# Editing a minibinder against ribosome-binding factor A

The starting design was a helical minibinder of 86 residues, set against ribosome-binding factor A from Candidatus Izimaplasma. All structures and outcomes here were predicted by computation, and none was tested experimentally.

Target sequence: MSRIDHLQTSILRALTNIYRRDVKDDAIGFMTITEVRLTNDYSYLTIYYTILGADNKRAAAGKALERSSRFVRSRLAQTVKMRKVPNLLFKYDESLDHGNLITEGLKKVLTEDE

Starting binder sequence: SELEREIEKTLSALEALIKIIASKEGIDAEDYLSRLREAVGDGNLEAIFDLQFEVVPITEDPKLRRIAIRLFVQLLKLVKEKKEQQ

Helices 3 and 4 of the binder formed most of the interface. From helix 3, F49 lay against target F30 and M31, and F53 against target T16 and R20. Along helix 4, I69 and V73 rested on threonines in the target's strands, while L76, K77 and K80 gathered around target L52. Binder helix 1 reached target L110 through L17 and I20.

Each round edited the best design so far, called the template.

## Round 1: F53W and K77L

Together, F53W and K77L came out far behind the starting design in the prediction. The larger tryptophan in helix 3 still met target T16 but no longer lay against R20. In helix 4, leucine preserved the contact with target L52 but could not replace lysine's hydrogen bond to the backbone of target L96. Either loss may have mattered, and the pair was discarded.

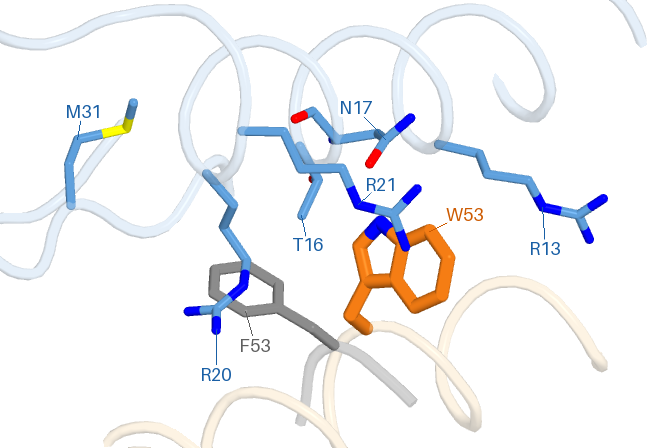
F53W, with the old side chain in gray, the new one in orange, and target residues including T16, R20 and M31 in blue. Throughout, dashed lines are the polar contacts of just the one model drawn; only those that persist from model to model count as bonds in the text.

## Round 2: R65Q

R65Q was computed to be neutral, so the template stayed. Glutamine, early in helix 4, retained arginine's packing against target T9 and L12 but gave up the hydrogen bond to T9. That suggested little dependence on either this bond or the positive charge.

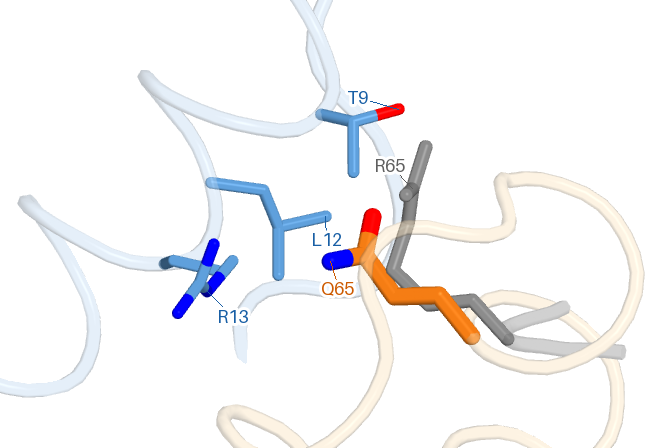
R65Q beside target T9, L12 and R13.

## Round 3: I69Q

The edit I69Q was expected to hurt badly and was rejected. Like isoleucine, glutamine reached from helix 4 to target T34, and it even added a hydrogen bond to the backbone of target I33. An amide must shed water to enter an interface, and the new bond may not have repaid that cost.

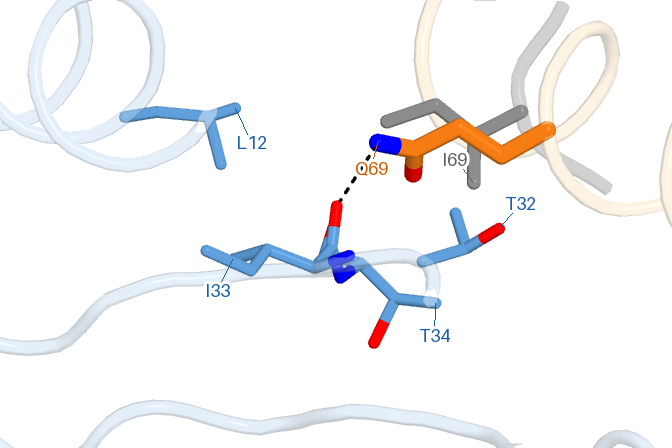
I69Q with target L12, T32, I33 and T34.

## Round 4: L17I and V73S

Combining L17I with V73S was computed to be unfavorable, and neither was kept. Binder residue 17 shifted from target L110 to L106. In helix 4, valine had nestled among target T32, T50 and L96, whereas the smaller, polar serine only grazed T50 and L96. Lost nonpolar packing was a plausible cause, though this round alone could not separate the edits.

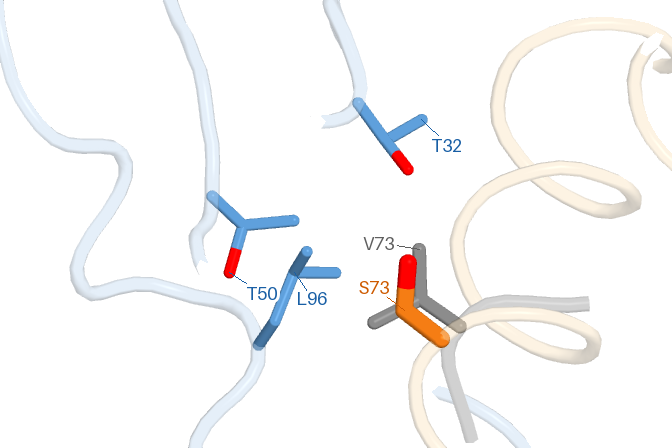
V73S among target T32, T50 and L96.

## Round 5: L17V

L17V came out level with the template in the prediction and was not adopted. Valine moved this helix 1 contact from target L110 to L106, just as isoleucine had. Since the shift was tolerated here, V73S became the likelier source of the previous setback.

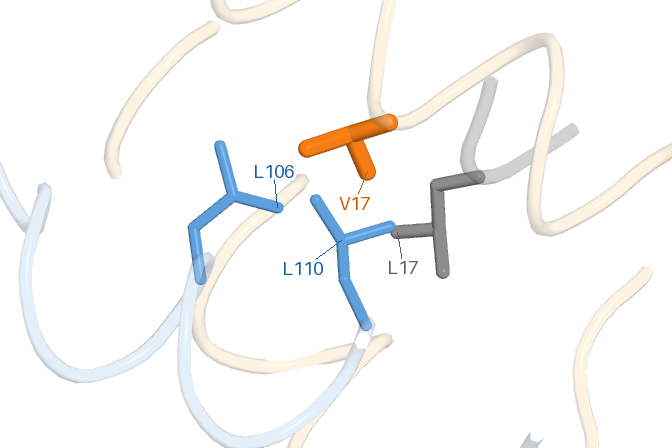
L17V near target L106 and L110.

## Round 6: I69F

With I69F, the design fell far behind in the prediction and was set aside. Isoleucine had rested on target T34, but the edited binder could not be placed reliably, leaving no new contacts to interpret. The aromatic ring may simply have been too bulky for the space against the strand.

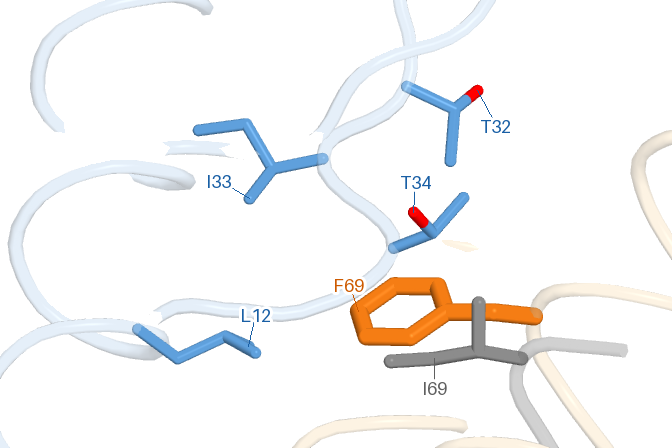
I69F with target L12, T32, I33 and T34.

## Round 7: F49Q

F49Q was expected to hurt, so phenylalanine remained in helix 3. Its ring had covered target F30 and M31. Glutamine still met F30 but exchanged the packing on M31 for a hydrogen bond to its backbone. A polar bond appeared to be a poor substitute for broad hydrophobic contact on this patch.

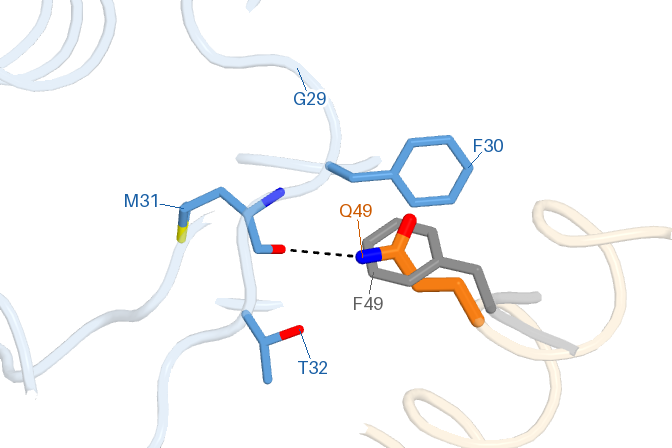
F49Q beside target G29, F30, M31 and T32.

## Round 8: I69T and L78Y

The helix 4 pair I69T and L78Y was computed to be unfavorable and was dropped. Threonine still touched target T34, and binder residue 78 had no lasting target contact before or after. Threonine is branched like isoleucine but smaller and more polar, so the result fitted a preference for a medium-sized hydrocarbon at binder position 69. An effect of L78Y on the binder's own fold could not be excluded.

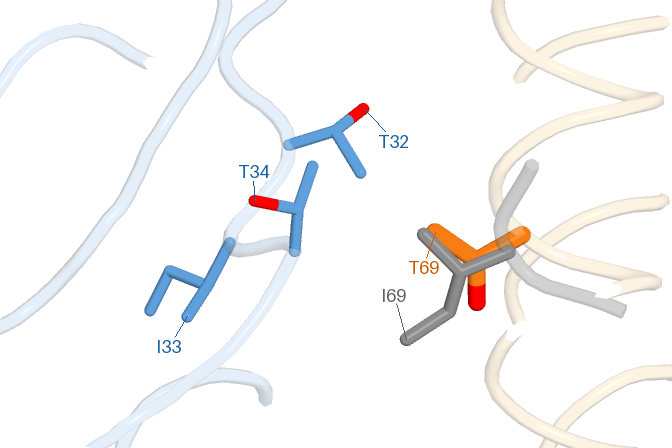
I69T against target T32, I33 and T34.

## Round 9: K9R and L76V

K9R with L76V came out far behind in the prediction, leaving the template unchanged. In helix 1, lysine had only brushed target T103, and arginine found no regular partner. In helix 4, valine met target L52 as leucine had. These contacts did not explain so large a setback.

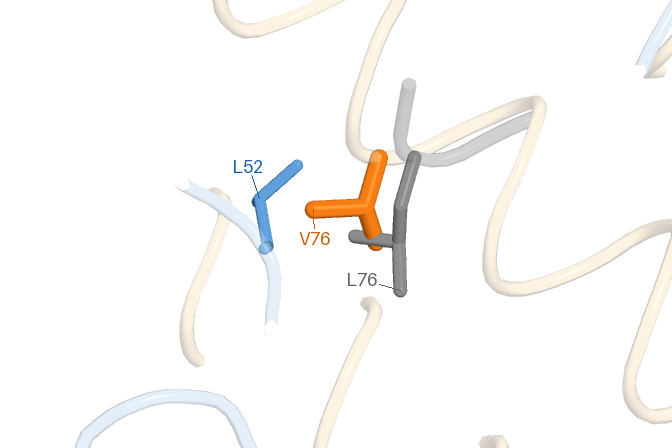
L76V next to target L52.

## Round 10: R66Q

R66Q was expected to make little difference and was not retained. The salt bridge from helix 4 to target E35 gave way to a hydrogen bond with the backbone of target T34. Either the new bond compensated, or the charge pair had contributed little, as is common when water competes for the charges.

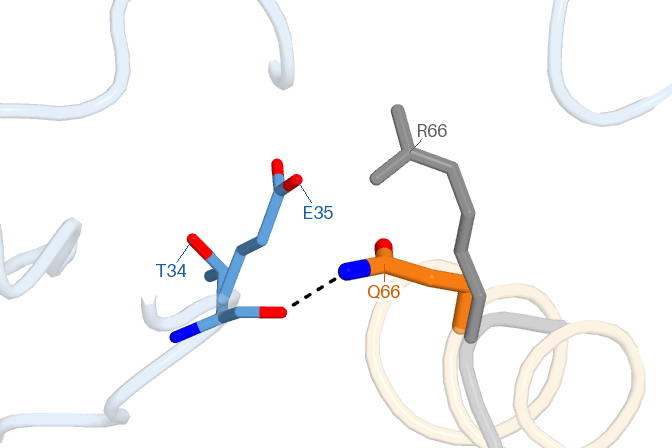
R66Q with target T34 and E35.

## Round 11: R70V

The prediction put R70V about even with the template, which kept its arginine. Valine lost the hydrogen bond to target S95, stayed against L96 and added contact with T103. Elsewhere, binder E6 gained a salt bridge to target K107, while binder D50 lost its bridge to target R20. The gains and losses may have cancelled.

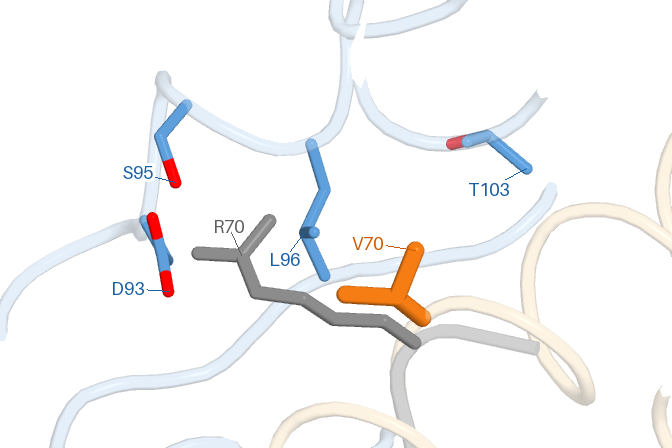
R70V among target D93, S95, L96 and T103.

## Round 12: F49M and E54D

F49M and E54D, both in helix 3, were together expected to hurt and were not carried forward. Methionine held on to target F30 but lost M31, while aspartate formed a salt bridge with target R20 that glutamate had not made. The edits were not separated, but both replacements of binder F49 had now lost packing on target M31, suggesting that the ring's breadth mattered.

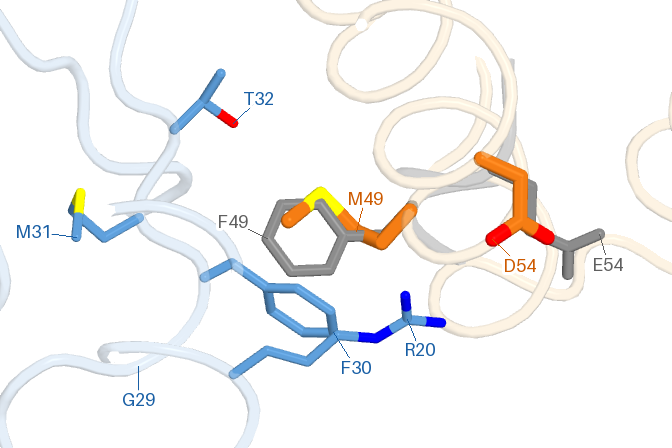
F49M and E54D with target residues including R20, F30 and M31.

## Round 13: K80H

K80H came out ahead in the prediction and entered the template. Histidine, late in helix 4, lay against target L52 as lysine had, and binder L45 now reached that leucine too. A compact, mostly uncharged ring may have suited this hydrophobic loop residue better than a flexible charged chain, letting helices 3 and 4 close around it.

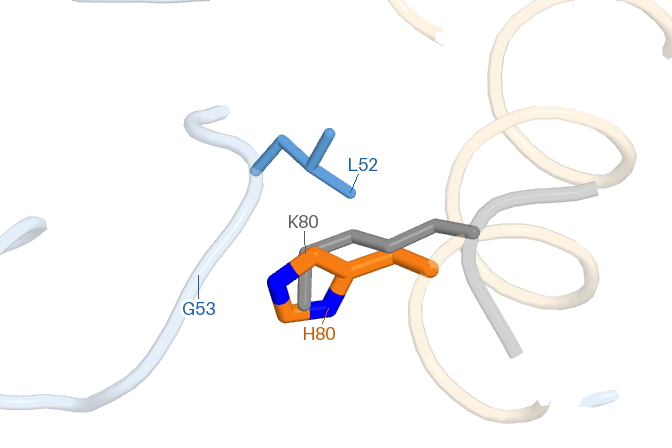
K80H beside target L52 and G53.

## Round 14: L45V and Q74I

Adding L45V and Q74I was computed to be favorable, and both joined K80H in the template. Valine preserved the helix 3 contacts with target F30 and L52. In the preceding template, binder Q74 had hydrogen-bonded to the backbone of target G99; isoleucine instead leaned on I102 in a target helix. Binder K77 also gained a hydrogen bond to the backbone of target I51, while binder L76 left target L52. The new hydrophobic pairing offered a plausible explanation, but neither edit was tried alone.

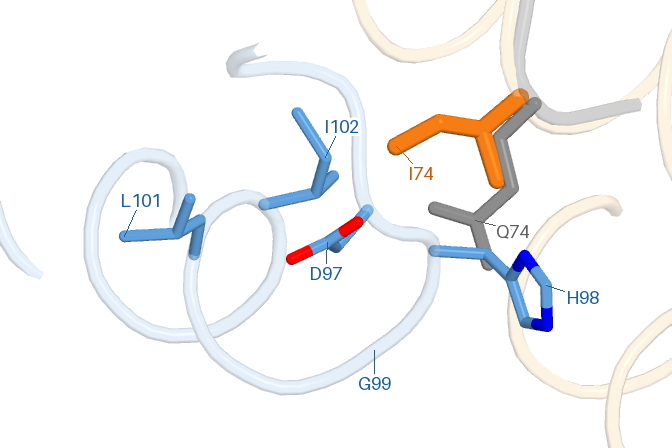
Q74I with target residues including G99, L101 and I102.

## Round 15: R66K

R66K was expected neither to help nor to hurt, and was left out. In this template, arginine only skimmed target E35, and lysine did the same. Together with R66Q, this suggested that binder position 66 carried little of the interface.

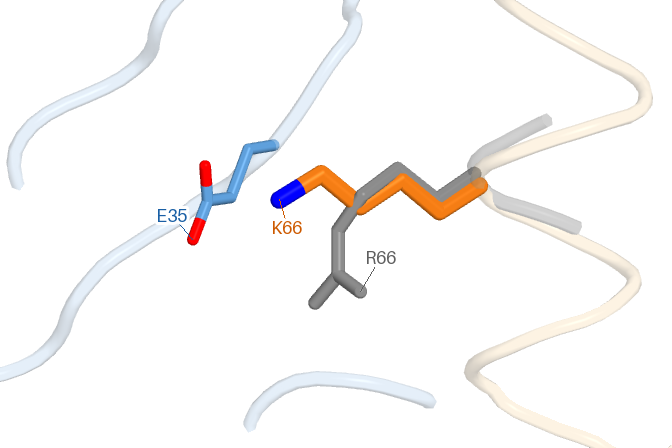
R66K near target E35.

## Round 16: R65Y

For R65Y, the computed outcome was roughly unchanged, and the template stood. Tyrosine lay against target L12 and R13, giving up arginine's contacts with T9. Binder P62 and R66 picked up target T9, while binder P57 and E60 lost their bonds to target R13. This region seemed able to rearrange at little net cost.

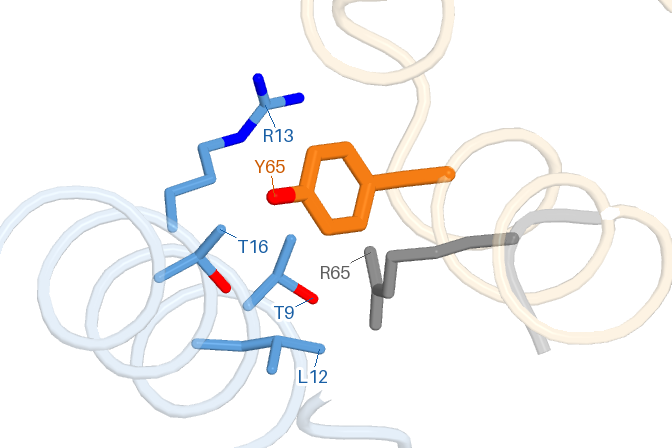
R65Y among target T9, L12, R13 and T16.

## Round 17: E6R

E6R finished level in the prediction and was not taken up. The glutamate in helix 1 had no consistent target partner, and arginine only just reached target N100. The position probably lay too far toward the rim for a charge reversal to matter.

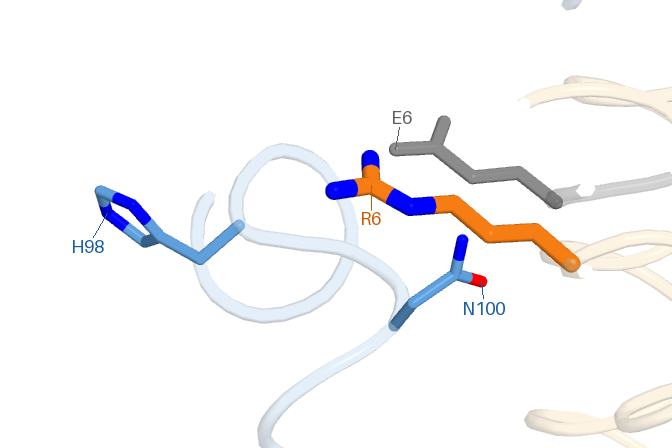
E6R with target H98 and N100.

## Round 18: F53Y

F53Y was computed to be unfavorable, so phenylalanine stayed. Tyrosine maintained the packing on target T16 and R20 and added a hydrogen bond to the backbone of target M31. However, binder D50 lost its salt bridge to target R20, binder I67 left target L106, and binder K77 lost its bond to target I51. Accommodating the hydroxyl may have shifted the binder, consistent with the tryptophan in round 1 also being a poor fit.

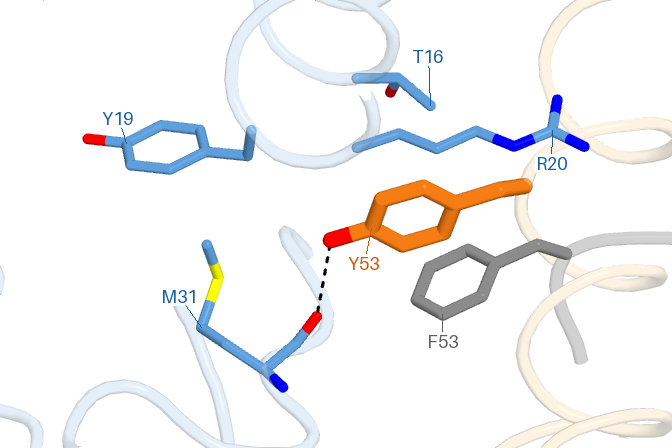
F53Y beside target T16, Y19, R20 and M31.

## Round 19: E6Q

The edit E6Q was expected to have no appreciable effect and was not kept. Glutamine made only glancing contact with target I102, where glutamate had made no lasting contact. Negative, positive and neutral side chains thus all appeared acceptable at binder position 6.

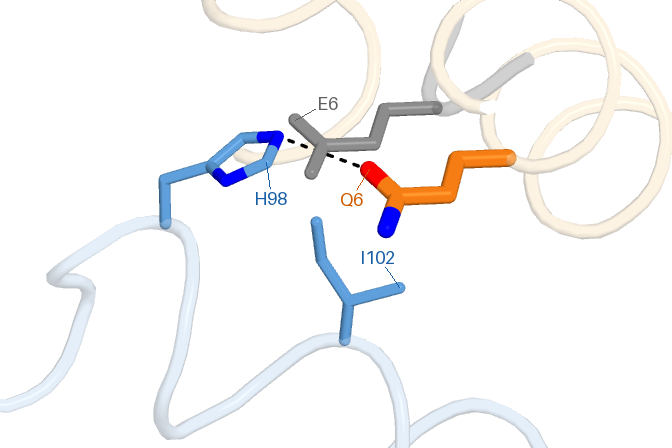
E6Q near target H98 and I102.

## The final design: L45V, Q74I and K80H

The best design overall was the template from round 14, carrying L45V, Q74I and K80H. It came out far ahead of the starting design in the prediction, and its interface was modelled with confidence.

Final binder sequence: SELEREIEKTLSALEALIKIIASKEGIDAEDYLSRLREAVGDGNVEAIFDLQFEVVPITEDPKLRRIAIRLFVILLKLVHEKKEQQ

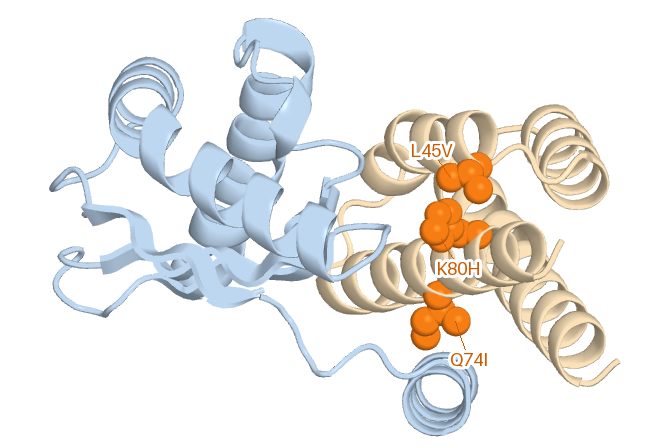
The whole final complex, with the target in pale blue, the binder in pale orange, and side chains that differ from the start as orange spheres.

## What this target wants from a binder

The predictions favored closely fitted hydrophobic side chains along binder helices 3 and 4. In helix 3, that meant phenylalanine at 49, over target F30 and M31, and at 53, against target T16 and R20. In helix 4, it meant isoleucine at 69, on target T34, and probably valine at 73, among target T32, T50 and L96.

Around target L52, histidine was preferred to lysine at binder position 80. Binder V45 and I74 were favored as a pair, the former meeting target F30 and L52 and the latter target I102. Binder positions 6, 17, 65, 66 and 70 tolerated the single edits tried. Binder L76 and K77 were changed only within strongly unfavorable pairs, so keeping them was the cautious choice, although their individual roles remained unresolved.

The predictions argued against enlarging the central side chains or making them more polar. At binder positions 49, 53 and 69, edits that added a hydrogen bond to the target's backbone still came out behind, which suggested that nonpolar fit counted for more there than an extra bond.